Designing a nanobody against an Olsenella carrier protein-like domain

How can a binder cover a largely helical surface where oily side chains lie among long, charged ones? Burying oily groups is favorable, but burying a charge without a partner is costly. The target posing this problem is a putative Se/S carrier protein-like domain-containing protein from Olsenella, possibly just one domain of it. All structures and binding outcomes here are computed, not measured.

Target sequence: MAAQMRLVATFVSHFAAMRFRGLCQKAGWEVELMPVPRSLSSSCGTCASYVPGTAEELLPAGAKEDELELVARESKDGFEVVWRHEG

Starting nanobody: QVQLVESGGGSVQAGGSLRLSCAASGYTDNTLFYGWFRQAPGKEREGVAALSPTDGTTYYADSVKGRFTVSLDNAKNTVYLQMNSLKPEDTALYYCAAELYIPGGARSGDTISYWGQGTQVTVSA

Co-folded model of the target and the binder:
């Protein structure tokens, strides 16, 4: 069974962050909104720290990719971007 | 579907207070958050505050933080926006919105927004 990883998502707006948080909660995923870490760039100052339900899942059902800027994995050396919106 | 009815708008002098109400009815169980938005003449609509009915988490725009408070009365399905220390720049049409989760018809979820008709707030110098 693959280890669950804590991820950080950044958003185009605070309301996108609120929507994403709600979707995580509906999926039963741990989620918390927090200030964007200085090492990540973001259009808004709020990001989501969350733990997907399985190691293969990146986003909760209903998430809209055009509302996200990136997803990063937290590590001891900082953040590793694992997905970025191409748009 | 959800219906939202705002009330409590009006005119006040700068430094005054108003409390807006938003009565929500219909199928509210899947509400992800309630939001307050505002639009001043000639400007784009902007988000002011949001509240999660699941756990009470709130968000505020920087321009209102410390002055506005959003709250929810679960028993009445009514969202409030307490606006203190009002400034002329707060003059706008204020809207309540509800963002709902739509359980997946096609194996994935989706969301939909419902909006009230708005209530006017006017703050004179």
């Amino acid at each position: 069974m693959a280890a669950q990883m804590r991820l950080v998502a950044t958003f185009v707006s605070h309301f996108a962050a609120m929507r994403f948080r709600g979707l995580c909660q509906k999926a039963g995923w741990e989620v918390e909104l927090m200030p964007v870490p200085r090492s990540l760039s973001s259009s808004c100052g709020t990001c989501a720290s969350y733990v997907p339900g399985t190691a293969e899942e990146l986003l909760p059902a209903g998430a809209k990719e055009d509302e996200l800027e990136l997803v990063a994995r937290e590590s001891k050396d900082g953040f590793e971007v694992v997905w970025r919106h191409e748009g | 579907q959800v219906q939202l009815v705002e009330s409590g708008g009006g005119s006040v002098q700068a430094g005054g207070s108003l409390r807006l109400s938003c009565a929500a009815s219909g199928y509210t169980d899947n509400t992800l958050f309630y939001g307050w938005f505002r639009q001043a003449p000639g400007k784009e609509r902007e988000g002011v505050a949001a509240l999660s009915p699941t756990d009470g988490t709130t968000y505020y725009a920087d321009s209102v933080k410390g002055r506005f408070t959003v709250s929810l009365d679960n028993a009445k399905n009514t969202v409030y926006l307490q606006m203190n220390s009002l400034k002329p720049e707060d003059t706008a049409l204020y809207y309540c919105a509800a963002e709902l989760y739509i359980p997946g018809g096609a194996r994935s979820g989706d969301t939909i927004s419902y909006w009230g008709q708005g209530t006017q707030v006017t703050v004179s110098a």

Numbering runs sequentially along each chain, not by an antibody scheme. Mutations are always in the binder, and each design is built on and compared with the incumbent, the best so far.

1. What happens with F33Y in CDR1 and Y101L in CDR3? Prediction: the design ranks worse. Originally, F33 lies against the target's F15, M18 and R19, and Y101 against its L23 and K26. The variant cannot be placed reliably, so either the added hydroxyl or the lost ring could be responsible.

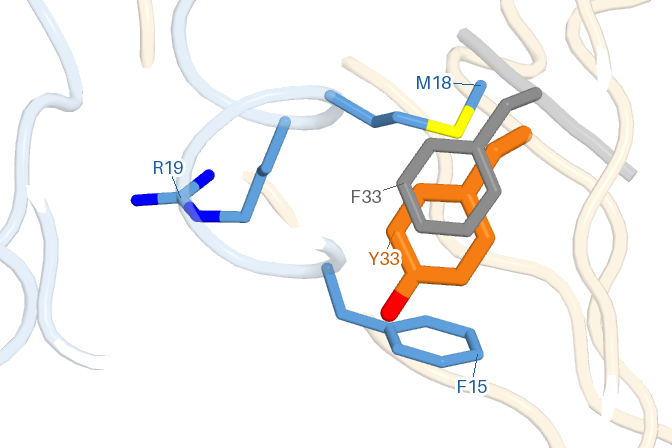
F33Y near the target's F15, M18 and R19, with the old side chain gray, the new one orange and target residues blue. Each close-up shows one of several predicted models, with close polar atoms joined by dashes; only those that persist from model to model count as bonds in the text.

2. What does S52A do in CDR2? Prediction: it is expected to help. Serine hydrogen-bonds to the target's R21, whereas alanine only grazes M18 and R21. Perhaps that bond does not repay the cost of taking a hydroxyl out of water. S52A joins the incumbent.

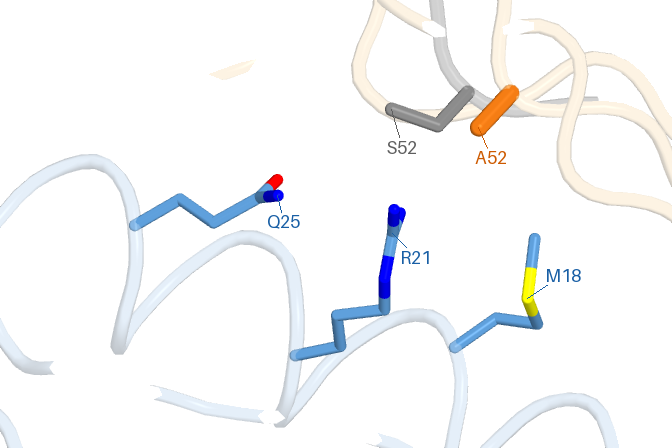
S52A beside the target's M18, R21 and Q25.

3. How does T54V in CDR2 fare with Y101A? Prediction: the design ranks far worse, with no dependable binding arrangement. T54 only brushes the target's Q25, while Y101 covers its L23 and K26. Removing the ring seems the likelier cause, though the mutations are not separated.

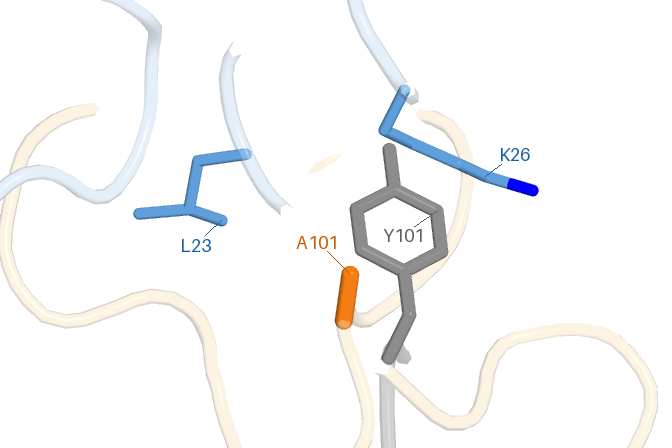
Y101A with the target's L23 and K26.

4. What if F33Y accompanies L51R in CDR2? Prediction: the pair is expected to hurt greatly, and its placement is uncertain. Both mutations add polarity near the target's M18, which F33 rests against and L51 skims. An arginine there might also be repelled by the target's R21.

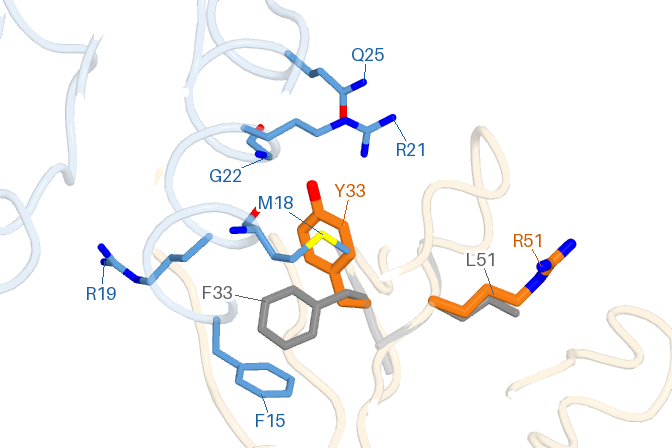
F33Y and L51R, laid onto the incumbent's pose near the target's F15, M18, R19 and R21.

5. How about T54S and T57I, both in CDR2? Prediction: this design ranks better. Position 54 keeps its light touch on the target's Q25. T57 hydrogen-bonds to and leans on the target's R21, while isoleucine makes only glancing contact with M18 and R21. These contacts do not explain the gain, but that hydrogen bond appears dispensable. Both mutations carry forward.

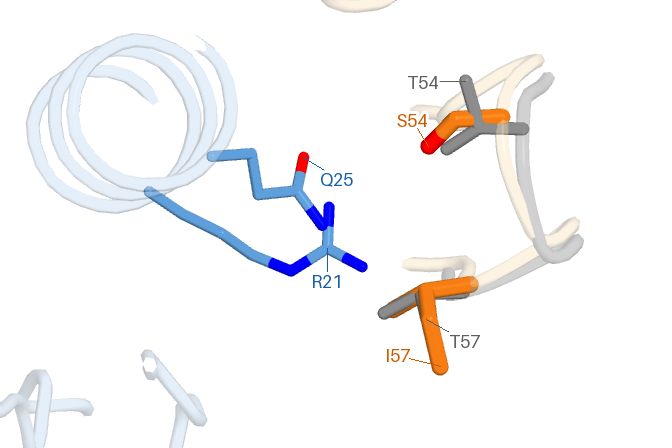
T57I and T54S near the target's R21 and Q25.

6. What follows from E99M in CDR3? Prediction: it is expected to hurt. Glutamate lies along the target's R19 and forms a salt bridge with it. Methionine instead meets the target's M18, and the binder shifts position. This lone mutation suggests that the charge pair helps orient the nanobody.

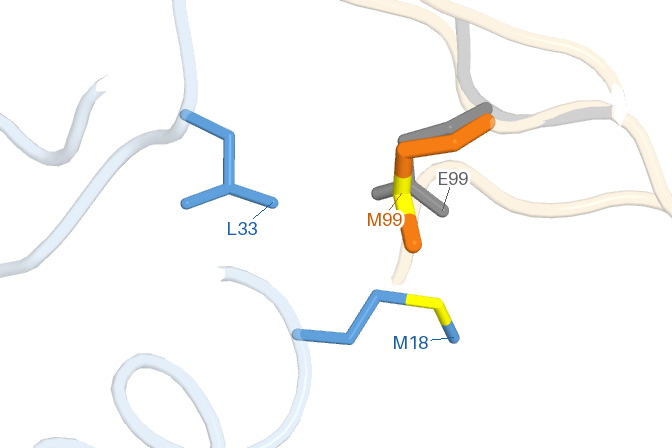
E99M near the target's M18 and L33, with the old binder laid onto the new pose.

7. Where does N30E in CDR1, together with F33Y, leave the design? Prediction: it ranks far worse. Position 30 goes from grazing the target's K26 to forming a salt bridge with it, and tyrosine retains F33's partners, F15, M18 and R19. The contacts offer no explanation. Every design containing F33Y has lost ground, which casts suspicion on the hydroxyl without isolating it.

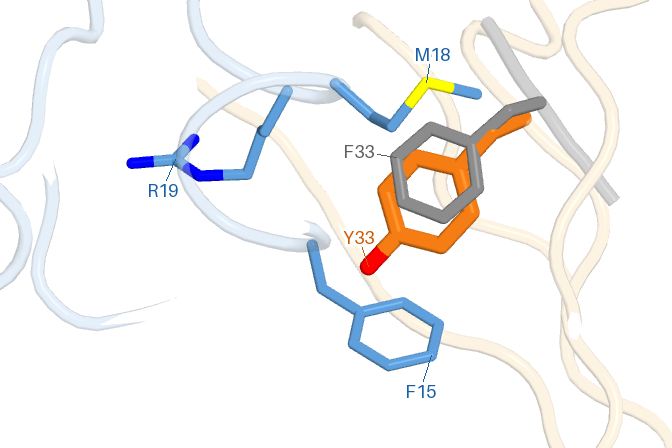
F33Y against the target's F15, M18 and R19.

8. What comes of L51W and D55Y in CDR2? Prediction: they are expected to hurt substantially, leaving no trustworthy model of the complex. In the incumbent, L51 skims the target's M18 and D55 forms a salt bridge with its R21. Tyrosine cannot supply that negative charge, and tryptophan may crowd the loop.

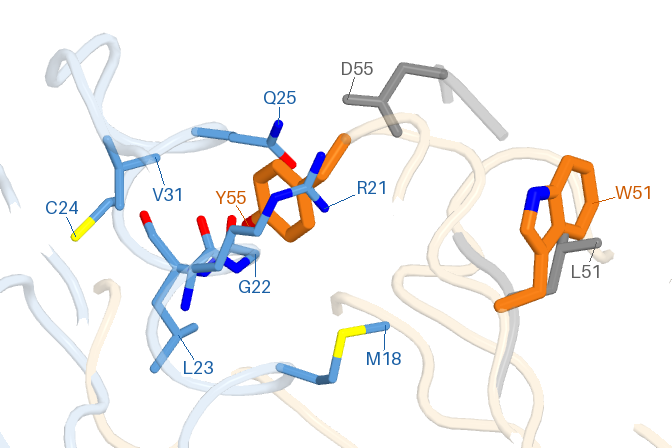
D55Y and L51W, laid onto the incumbent's pose near the target's M18, R21 and Q25.

9. What about L32R in CDR1 with Y59K in CDR2? Prediction: the design ranks far worse and has no clear placement. L32 normally sits against the target's G22 and K26, and Y59 against its H14 and F15. Trading these side chains for positive ones plausibly sacrifices packing and adds repulsion from an already basic helix.

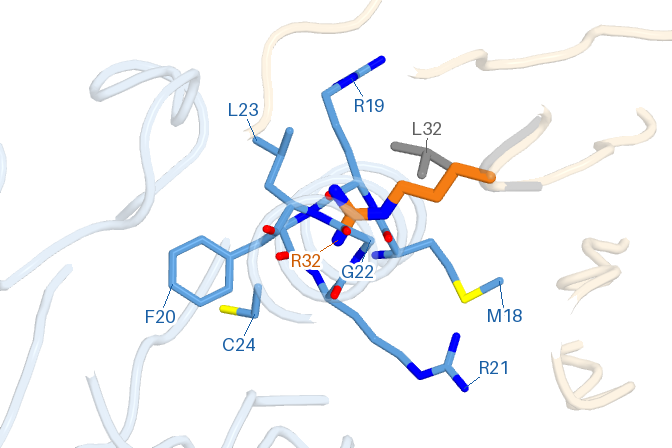
L32R, laid onto the incumbent's pose near the target's R19, G22 and L23.

10. How do F33W and S54H perform? Prediction: they are expected to hurt badly. F33 fits against the target's F15, M18 and R19, and S54 just reaches its Q25. Both replacements are larger, so crowding is possible, but the variant's position is too uncertain to tell.

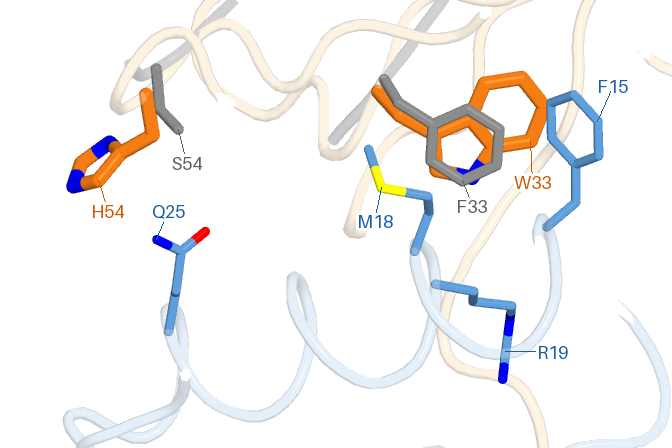
F33W and S54H with the target's F15, M18, R19 and Q25.

11. What results from D55A plus S113D in CDR3? Prediction: this pair ranks far worse. Alanine loses the salt bridge to the target's R21, and the binder sits differently. Position 113 has no lasting target contact before or after. Together with design 8, this points to the value of D55, although it is never mutated alone.

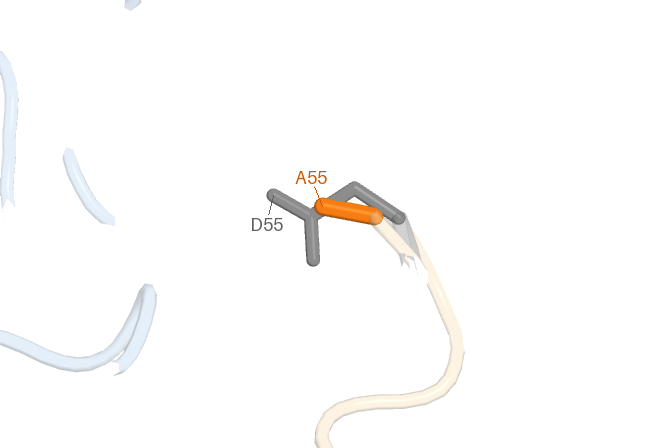
D55A, with the old binder laid onto the new pose and no target residue close enough to draw.

12. How does Y59M combine with T111N in CDR3? Prediction: a large drop in rank follows. Methionine keeps Y59's contact with the target's H14 but exchanges F15 for M18 and T46, while the binder's A50 gains contact with M18. T111 rests on the target's R19, whereas asparagine merely brushes R19 and K64. The new contacts apparently cannot replace the aromatic ring or threonine's closer fit.

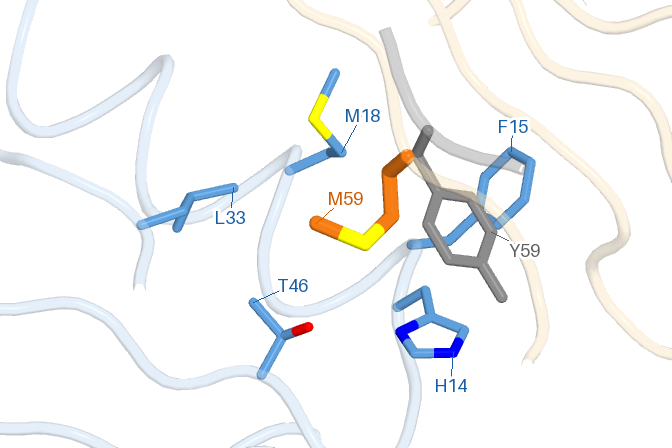
Y59M among the target's H14, F15, M18, L33 and T46.

13. What do Y101N and G109E do in CDR3? Prediction: they are expected to hurt severely, and no reliable arrangement emerges. Asparagine removes the ring that covers the target's L23 and K26. Glutamate adds bulk and charge where glycine skirts the target's L23, A61 and G62. Either could be costly.

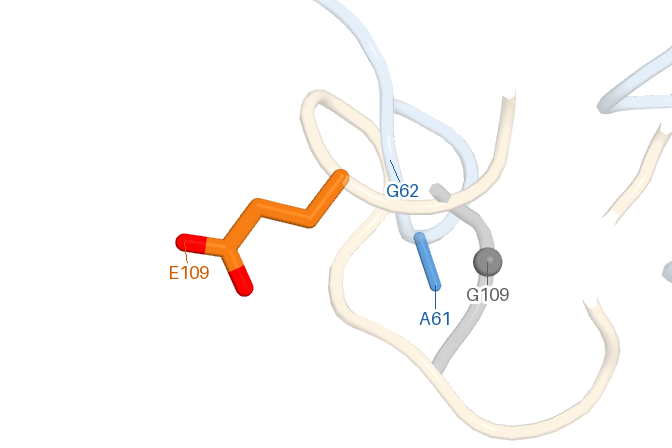
G109E, laid onto the incumbent's pose near the target's A61 and G62.

14. What if L32R is paired with Y101L? Prediction: the design ranks far worse, with its placement unresolved. Both original residues touch the target's K26, with L32 also against G22 and Y101 against L23. The mutations may therefore weaken the same patch from both sides.

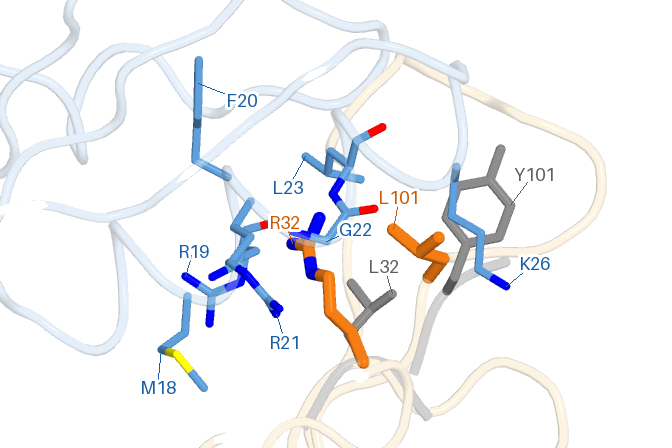
L32R and Y101L, laid onto the incumbent's pose near the target's G22, L23 and K26.

15. What is the effect of G104R and G109A in CDR3? Prediction: they are expected to help. Position 104 makes no persistent target contact either way. At 109, glycine's faint contact with the target's L23, A61 and G62 becomes firm packing against A61. The binder's L32 also gains the target's L23, and T111 hydrogen-bonds to its K64. The methyl group may seat the loop better, though R104 could contribute indirectly. Both enter the incumbent.

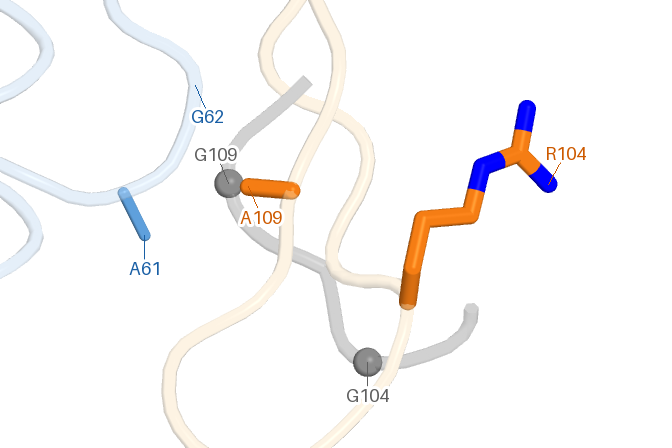
G109A and G104R, with the target's A61 and G62.

16. How do R107N and A109L fare in CDR3? Prediction: the design ranks far worse. R107 lies against the target's E57 in a salt bridge, while asparagine only grazes its A61. Leucine extends position 109's packing from the target's A61 to L23 and G62, but the binder's Y101 leaves L23 and gains a hydrogen bond to the target's K26. The lost charge pair, a displaced ring or both may outweigh the additions.

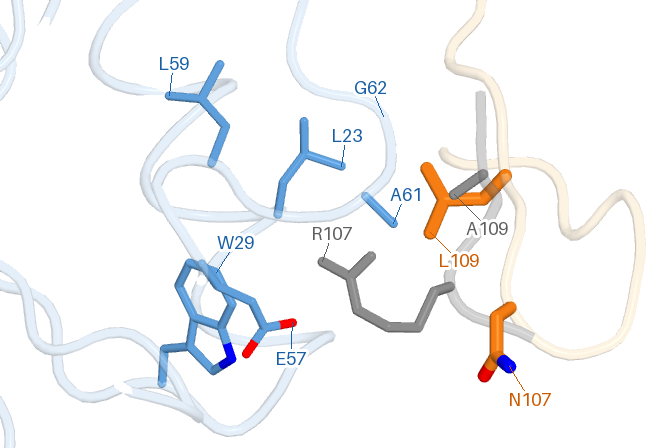
A109L and R107N near the target's L23, E57, A61 and G62.

17. What does T31I do in CDR1? Prediction: it ranks about the same. Neither side chain holds any contact with the target, which probably explains the indifference. The incumbent keeps T31.

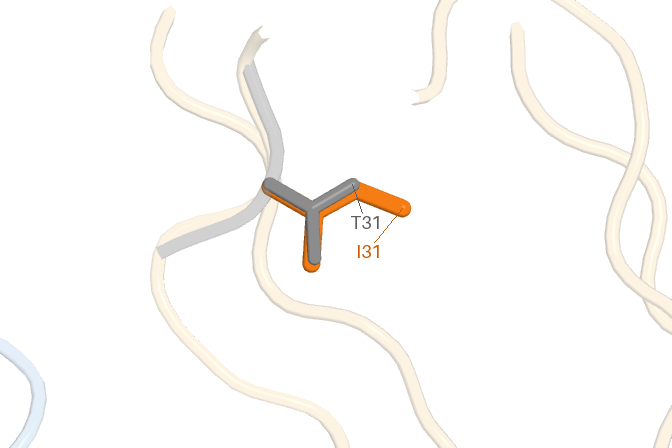
T31I, with no target residue close enough to draw.

The overall best is design 15, carrying S52A, T54S, T57I, G104R and G109A. It ranks far better than the start, with moderate confidence in its predicted interface. In this model, the binder's S54 hydrogen-bonds to the target's Q25, and I57 rests against its R21.

Final nanobody: QVQLVESGGGSVQAGGSLRLSCAASGYTDNTLFYGWFRQAPGKEREGVAALAPSDGITYYADSVKGRFTVSLDNAKNTVYLQMNSLKPEDTALYYCAAELYIPRGARSADTISYWGQGTQVTVSA

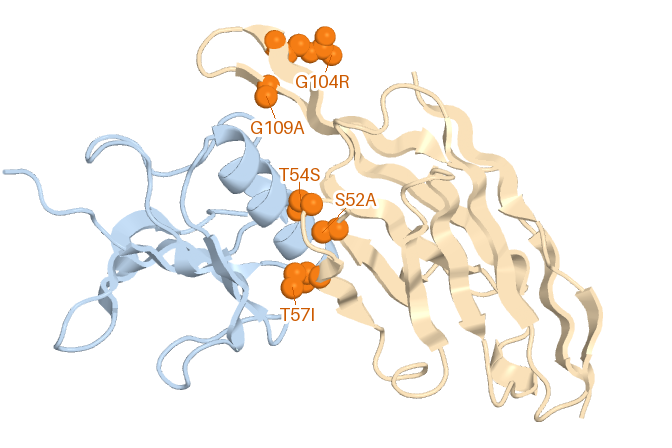
The final complex, with the target pale blue, the binder pale orange and side chains that differ from the start as orange spheres.

What does this target want? The predictions favor aromatic and oily cover along its helix: the binder's F33 over F15, M18 and R19, Y59 over H14 and F15, and L32 and Y101 around L23 and K26. The binder's F37 and A50, never mutated, also meet the target's F15. Matched charges appear to orient this cover, pairing the binder's E99 with R19, D55 with R21 and R107 with E57. The favored design also has nonpolar residues at binder positions 52 and 57, serine at 54, a small alanine at 109, and T111 against the target's R19 and K64.

The predictions argue against breaking those salt bridges, replacing the aromatic residues, placing positive charges beside the basic helix, or adding much bulk at 51, 54 or 109. Most of these cautions rest on paired mutations, so the share of each position remains uncertain.